Designing a minibinder for a YtkA-like domain-containing protein

The target is a YtkA-like domain-containing protein from Bradyrhizobium.

Target sequence: MRSAGYAWYLVTIAALAASPVTAQQPPLALHIHTEHAMFQVLISPGHVGTDSFVLQLMSGDGSLLPVKEATLTLSLPGRGIAPLARKATLGGDGYWHVADVPIPQPGRWHLRIDARTASQNITLEDDVEVPAR

Starting binder sequence: NPLTKEELEKELKELVAFYKEAGEEYQKTKDKITKRRLAINIEMLRGYLRKMLKALMTPGKEDEARYYHKQGKMQKRRIKEILA

Co-folded model of the target and the binder:
């Protein structure tokens, strides 16, 4: 006998499977955090090909960090692909952007973000599974 | 006093309702800069809500669900600021 709570989980999964603001495939979302900093990354379209990255660079309390310079580094260890490093640009929306990033194959990509403020350099790293198109 | 699983489930339902409303506001928005800001923040909210849901569906992950709940509410606040 199934509980009513089980049904609402399925409805919620469906509601979050698609995006009201993105065409066919919602972007990949990655949340990287420590005690002192948290970065959320949106990767659009989020598969092999050319992707755009949006970086929300926050302190541990969730307020936006006063970042002066940010660099995104992507690598796919053990695959003979040189790491790709790109400087992010601050957009009019207050977030950091990296356009036209080539992701040539699917897999478990390593993502590194280096953010510099007036007082410190913050590096956060994580892996993201990038699917084929 | 940490939120219980039942309270977190109620909170998630409310955040999902807000998420849907924000999507409707996005569709009605004509200013290009505002529309882009909404799209980005709505997608960030979606990411937090999916993580909160996954944590709630996983026994023993209530602390992670509470963390993503806090992040989701912060993202809701940002969307409301854009709409103000």
């Amino acid at each position: 006998m199934r509980s009513a709570g089980y049904a609402w989980y399925l409805v919620t999964i469906a509601a979050l499977a698609a995006s009201p603001v993105t065409a066919q495939q919602p972007p990949l979302a990655l949340h990287i955090h420590t005690e002192h900093a948290m970065f959320q990354v949106l990767i659009s379209p989020g598969h092999v090909g050319t992707d755009s990255f949006v970086l929300q660079l926050m302190s541990g309390d969730g307020s936006l960090l006063p970042v002066k310079e940010a660099t995104l580094t992507l690598s796919l260890p053990g695959r003979g692909i040189a790491p790709l490093a790109r400087k992010a640009t601050l957009g009019g929306d207050g977030y950091w952007h990296v356009a036209d990033v080539p992701i040539p194959q699917p897999g478990r990509w390593h993502l590194r973000i280096d953010a510099r403020t007036a007082s410190q350099n913050i590096t956060l790293e994580d892996d993201v599974e990038v699917p084929a198109r | 006093n940490p939120l219980t699983k039942e309270e977190l489930e109620k909170e998630l339902k409310e955040l999902v309702a807000f998420y849907k409303e924000a999507g409707e506001e996005y569709q009605k928005t004509k200013d290009k800069i505002t529309k882009r800001r909404l799209a980005i923040n709505i997608e960030m909210l979606r990411g937090y809500l999916r993580k909160m849901l996954k944590a709630l569906m996983t026994p023993g992950k209530e602390d992670e669900a509470r963390y993503y709940h806090k992040q989701g509410k912060m993202q809701k606040r940002r969307i409301k600021e854009i709409l103000a």

Nothing here is measured by experiment; structures and binding effects alike are computational predictions.

Tell me, what does the binder mutation G47R do to predicted affinity? It lowers it. G47, in the binder's second helix, only grazes target A29. Arginine rests against that alanine, but binder E43 loses its packing with target V21, P27 and L42. A long, charged side chain may be hard to accommodate here. The starting design remains the parent, the best so far, on which we build.

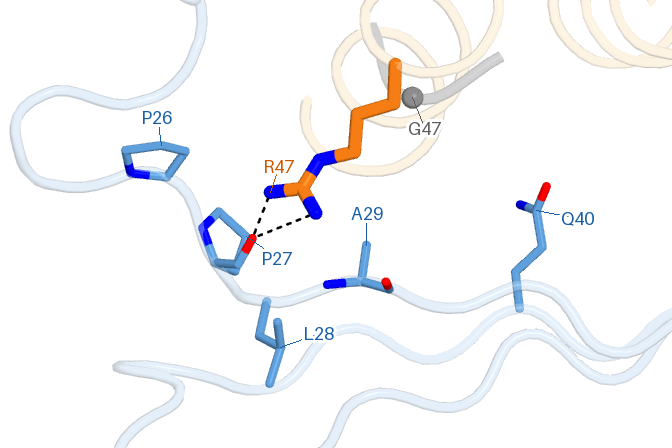
G47R near target A29 and Q40, with the old residue gray, the new one orange and target residues blue. These views use one predicted model apiece and draw its polar contacts as dashes; a bond that most other predictions lack is treated as absent in the text.

Is the I40L design predicted to hold the target more tightly? Seemingly not; its grip loosens. In the second helix, I40 lies against V54 and Y95 on the target's strands. Leucine keeps both and also reaches target L42 and Q56, so the contacts alone do not explain the loss. We keep isoleucine.

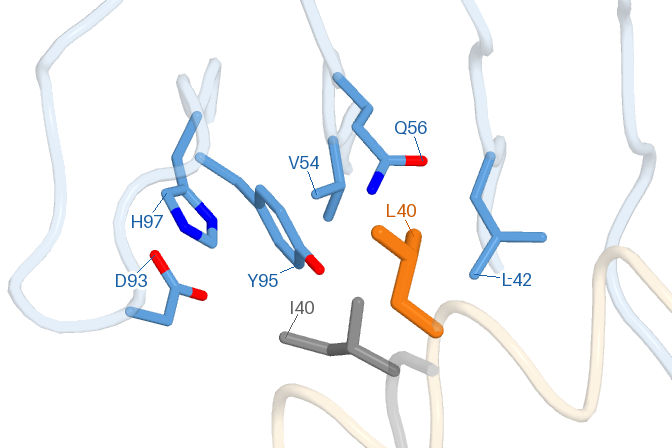
I40L among target L42, V54, Q56 and Y95.

Could you say whether the binder attaches better after G47L? Yes, it is predicted to attach far better. Leucine settles against target A29 and L30, where glycine offers almost nothing. Binder I33 and I40 gain contact with target D93 and Q56, respectively, though binder Y48 stops packing against target Q40. Filling a gap with a nonpolar side chain probably suits this strand in a way that charged arginine does not. This design becomes the parent.

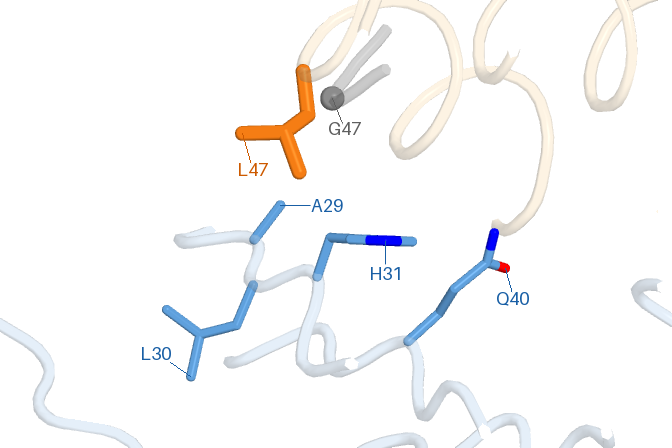
G47L beside target A29, L30 and H31.

What is the net effect on binding of Q27D + I33Y + Y67Q? A large predicted loss. In the parent, Q27 hydrogen-bonds to the backbone of target P20, I33 touches target D93, and Y67 hydrogen-bonds to target H31 and H33. The new design cannot be placed reliably on the target, so we can neither describe its contacts nor blame one mutation. The parent stands.

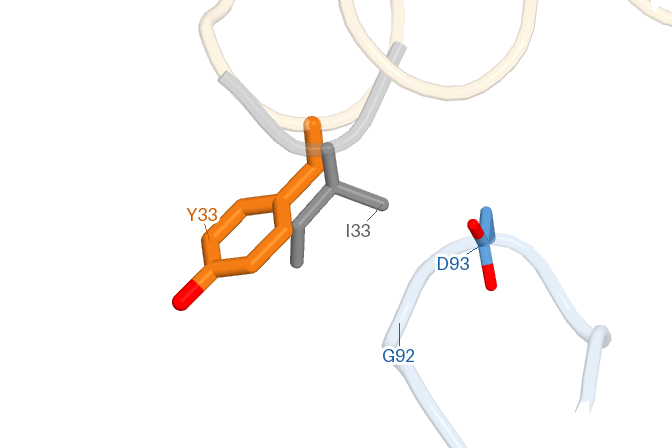
I33Y near target G92 and D93.

Tell me, what does L12V + E43Q + L47A do to predicted affinity? It lowers it sharply. V12 still meets target W8. Q43 keeps the glutamate's packing but loses its hydrogen bond to target S19, while A47 gives up target L30 and scarcely reaches target A29. Binder Y48 also loses its bond to target H31. Reopening the gap at 47 is a plausible cause, though it is not tested alone. We keep none of these.

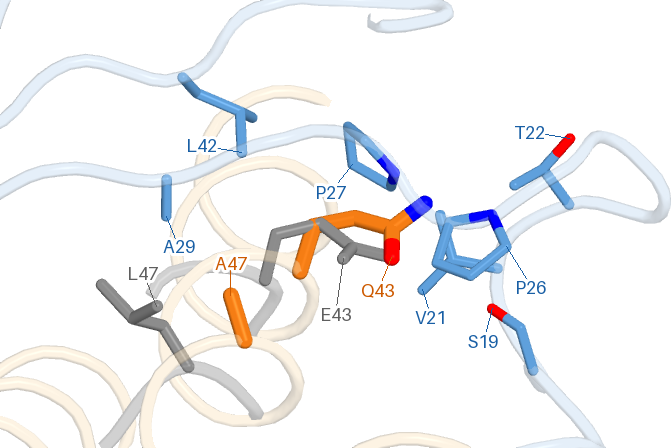
E43Q and L47A with target S19, V21, P27, A29 and L42.

Is the I40F design expected to hold on more tightly? Seemingly yes. Phenylalanine retains the parent's contacts with target L42, V54, Q56 and Y95 and adds target Q40, although binder M44 lets go of target L42. Since leucine fares worse than isoleucine, being nonpolar is apparently not enough; a broad, flat ring may fit these strands better. F40 joins L47 in the parent.

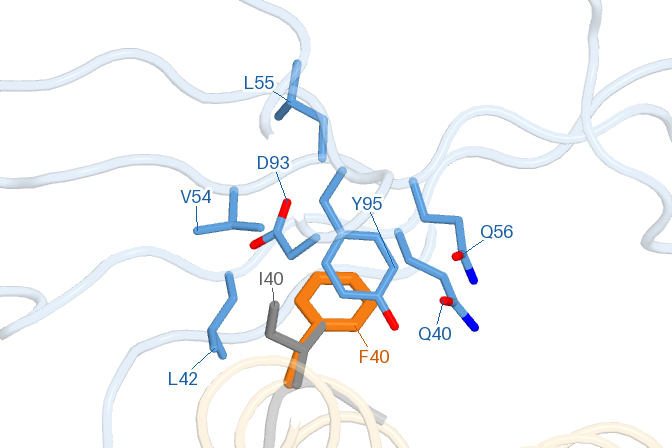
I40F among target Q40, L42, V54, Q56 and Y95.

Would you say the binder attaches better after R78T? No, the prediction is about as before. R78, in the third helix, hydrogen-bonds to the backbone of target G62, whereas the shorter threonine finds no lasting partner. Binder Y48 gains packing with target Q40, and binder Y67 a bond to target H33, so the lost bond may be either minor or offset. We retain R78.

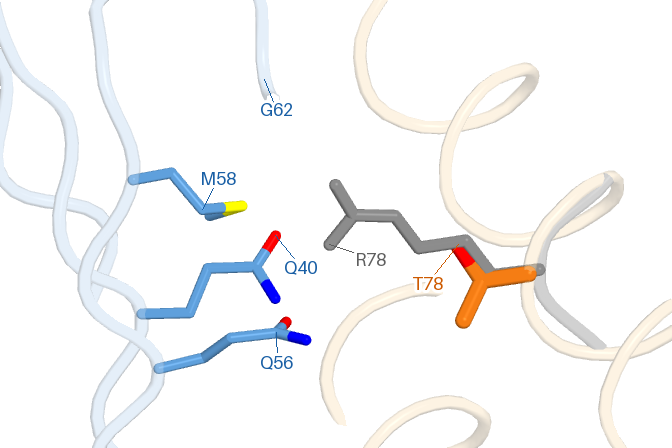
R78T near target Q56, M58 and G62.

What is the net effect when the parent receives G23N? A loss in predicted binding. G23, in the first helix, just brushes target P20. Asparagine presses against that proline, but binder Y19 and I42 both lose it, and Y19 loses its bond to the backbone of target A18. In this parent, the added side chain may nudge the target's loop away from other partners. Glycine stays.

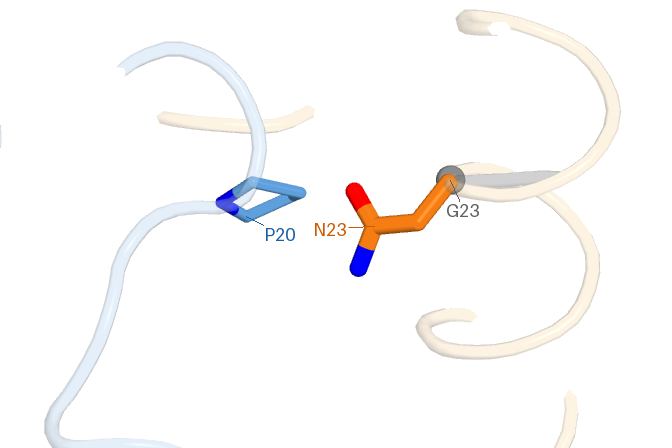
G23N beside target P20.

Tell me what happens to computed affinity with Y26M + R46F + M57T. Does it rise? It falls steeply. Binder R46 hydrogen-bonds to the backbone of target L16, A17 and A18; phenylalanine touches target L16 and P26, but its ring cannot donate those bonds. M26 loses tyrosine's bond to the backbone of target V21, and T57 keeps target Y9 but loses I13. The arginine looks important, although all three mutations remove something. We discard them.

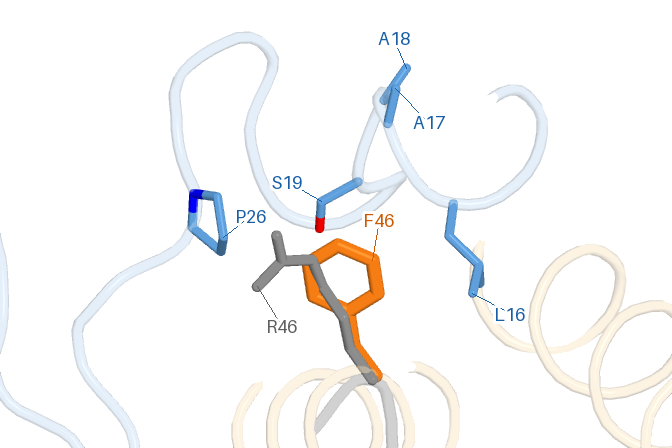
R46F with target L16, A17, A18 and P26.

Does the R37G design hold the target more tightly? Seemingly not; its modelled grip loosens. R37 lies along target D93 and Y95, while glycine hardly reaches Y95, and neighboring binder R36 loses its salt bridge to target D93. Lost packing probably matters, and glycine may also make the second helix less stable. R37 remains.

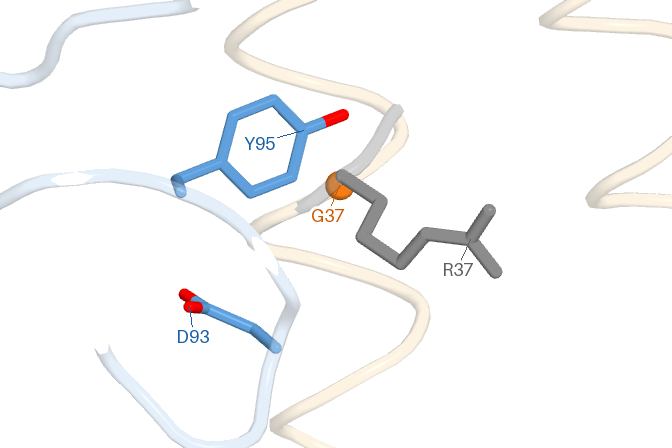
R37G beside target D93 and Y95.

Can you say whether L47F makes the binder attach better? No, it is predicted to attach about as before. Leucine contacts target A29, L30 and H31; phenylalanine keeps A29 and H31 but misses L30. Gains elsewhere, including a bond from binder E43 to target T22, bring no overall advantage. Either large nonpolar side chain seems to fill the space, and we continue with leucine.

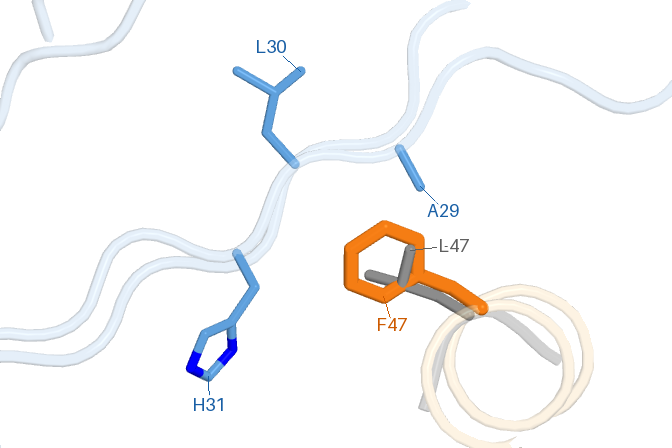
L47F against target A29, L30 and H31.

On balance, what does L53A + M74L + Q75L do to binding? It brings a predicted loss. Alanine abandons the contacts of L53 with target Y9, T12 and I13. In the third helix, position 74 loses target M38, and position 75 its hydrogen bond to target Q40. The binder now adopts a different pose, with both leucines skimming the target's helix around I13, so no single mutation can be blamed. The parent is unchanged.

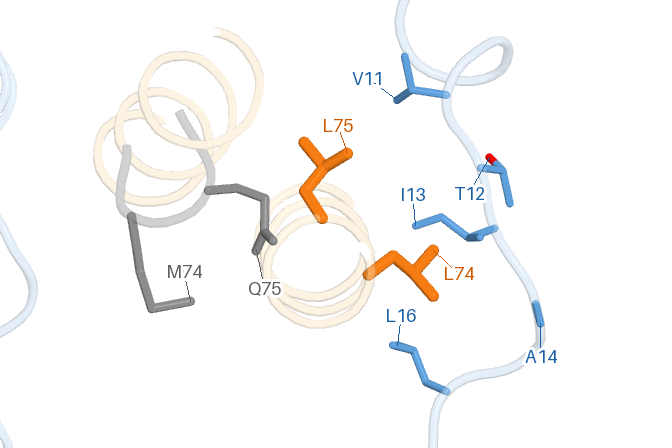
M74L and Q75L near target T12, I13, A14 and L16, with the old binder laid onto the new pose.

Tell me, what does K20N do to expected affinity? It leaves it essentially unchanged. K20, in the first helix, makes only glancing contact with target A15, and asparagine makes none that persists. There seems to be little to lose, and we stay with the parent.

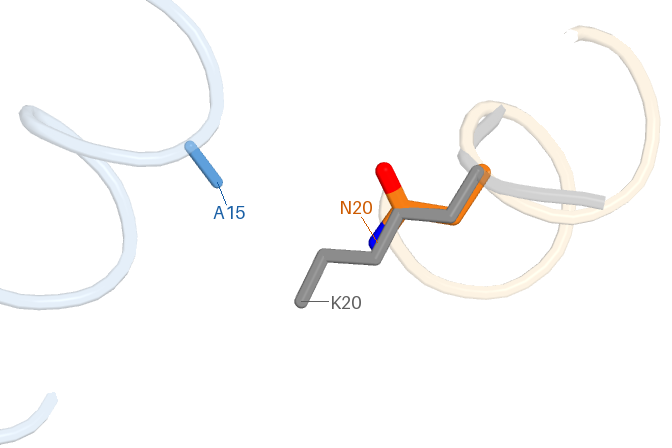
K20N near target A15.

Does the M44S design grip more tightly? Seemingly not; its predicted hold is far weaker. M44, in the middle of the second helix, rests on target Q40, which small, polar serine scarcely reaches. Binder E43, R46 and Q71 also lose packing with target V21, P26 and H31, respectively. Methionine may help seat the surrounding interface, and we keep it.

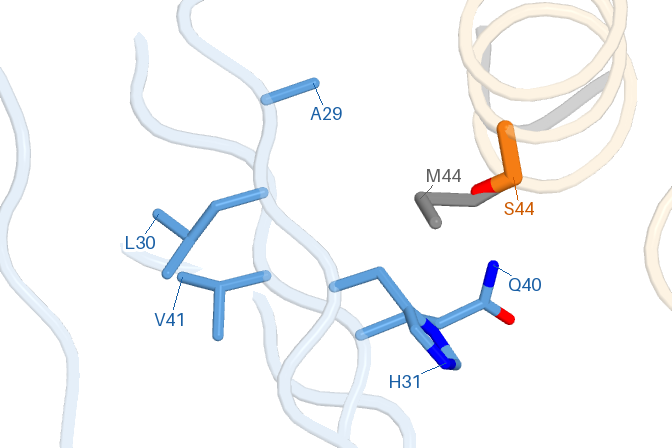
M44S near target A29, H31, Q40 and V41.

Would you expect better attachment after M44V + R50K + Q71H? No, the binder is predicted to attach far less well. V44 still touches target Q40. K50 touches target L16 but loses arginine's bond to its backbone, and position 71 shifts from target H31 to M38. Short, branched valine may replace methionine poorly, which would fit the serine result, but the other mutations could contribute. None is carried forward.

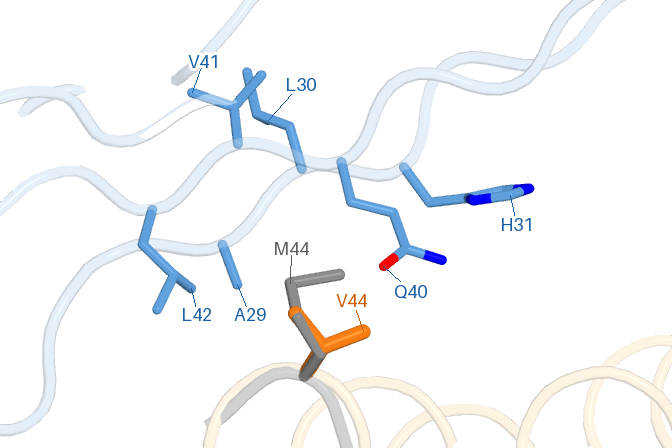
M44V near target H31, Q40, V41 and L42.

What is the net effect of altering the parent by Y19F + K20Y + N41M? A gain in predicted binding. F19 stays against target L16 and P20 but loses the bond to the backbone of target A18. Y20 lies against target A15 and hydrogen-bonds to its backbone, much more than lysine manages. M41 gives up asparagine's bond to target Y95 and only brushes the ring. Elsewhere, binder V16 meets target L16, binder R37 bonds to the backbone of target D93, and binder E43 bonds to target T22. Y20 is a tempting explanation, but it is not isolated. All three enter the parent.

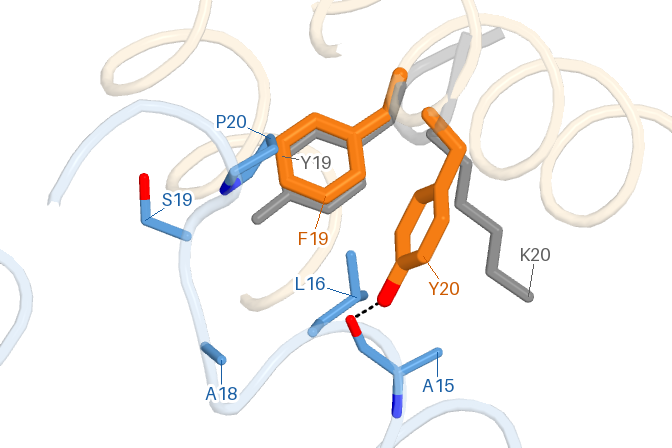
Y19F and K20Y with target A15, L16, A18 and P20.

Tell me, what does the reversal F19Y do to predicted affinity? It leaves it about the same. The hydroxyl restores the bond to the backbone of target A18, and both rings contact target L16 and P20. This suggests that the ring's packing matters more than the bond. F19 stays.

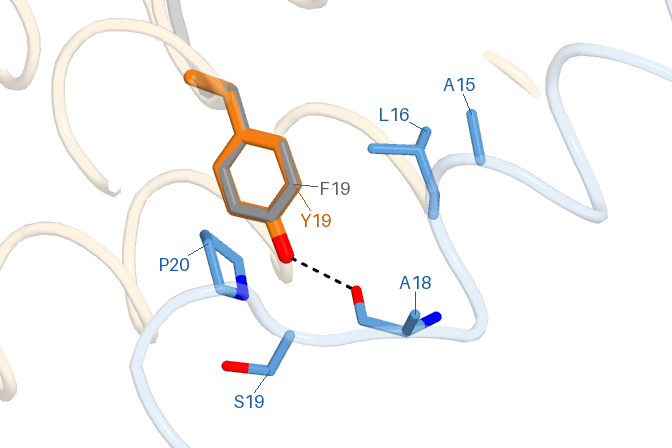
F19Y beside target L16, A18 and P20.

Does the G23N + T29E + E43N design hold on more tightly? Seemingly not; its computed grip stays similar. N23 touches target P20 and this time also bonds to the backbone of target V21. Position 29, in a binder loop, has no stable target partner either way. N43 keeps the bond to target S19 but loses target T22 and V21. G23N alone is unfavorable in an earlier parent, so its effect may depend on its surroundings, or be offset here. We keep the parent.

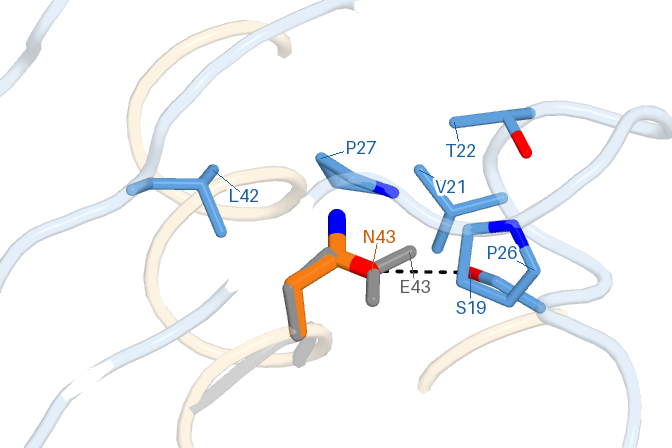
E43N among target S19, V21, T22, P27 and L42.

Could you say whether the binder attaches better after F19Y + Y20K + Y68W? No, it is expected to attach about as before. Y19 regains its bond to the backbone of target A18, and K20 loses tyrosine's hold on target A15. In the third helix, W68 rests on target H31, whereas Y68 only grazes target H33. Tryptophan may compensate for losing Y20, or Y20 may matter less than its contacts suggest. The parent stands.

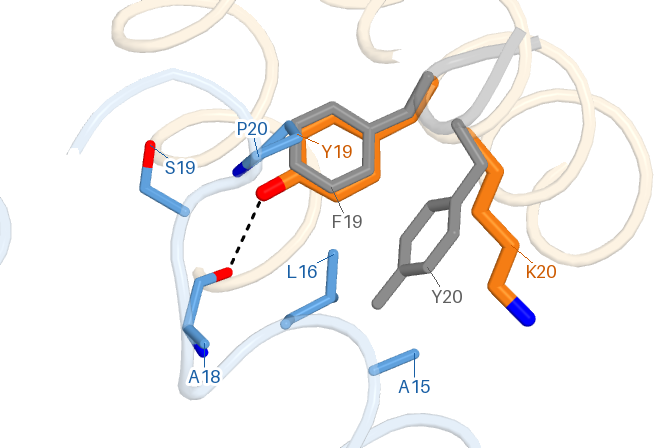
F19Y and Y20K with target A15, L16, A18 and P20.

The best design overall carries Y19F + K20Y + I40F + N41M + G47L. It is predicted to bind far better than the start, with a confidently modelled interface.

Its sequence is: NPLTKEELEKELKELVAFFYEAGEEYQKTKDKITKRRLAFMIEMLRLYLRKMLKALMTPGKEDEARYYHKQGKMQKRRIKEILA

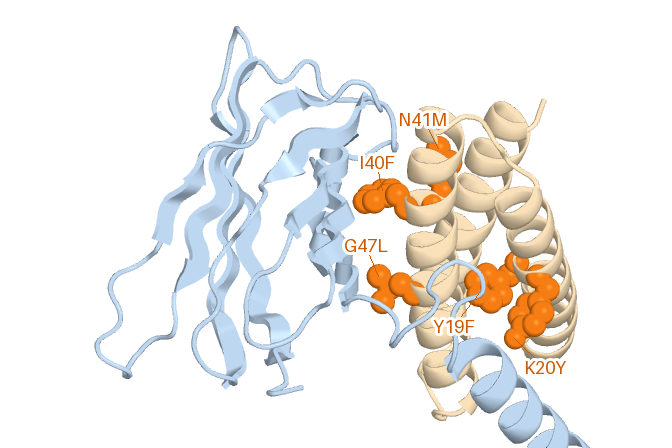
The whole final complex, with the target pale blue, the binder pale orange and side chains that differ from the start as orange spheres.

So what does this target want from a binder? The predictions favor substantial nonpolar side chains where the second helix meets the target's strands: phenylalanine at 40 against target L42, V54 and Y95, methionine at 44 against target Q40, and leucine or phenylalanine at 47 against target A29. They also favor arginine over glycine at 37, beside target D93 and Y95. Single mutations support each of these choices.

More tentatively, since the evidence comes from combined mutations, they favor arginines at 46 and 50 to bond with the target backbone around L16, nonpolar residues at 53 and 57 along the target's helix, and hydrogen-bonding side chains at 27, 43 and 67. Either aromatic ring tried serves at 19, and Y20 and M41 are supported only in combination.

The predictions discourage arginine or a tiny residue at 47, leucine at 40, shortening 44, and introducing asparagine alone at 23. An extra contact does not ensure a predicted gain, so judge each side chain by how it fits and by what its neighbors keep.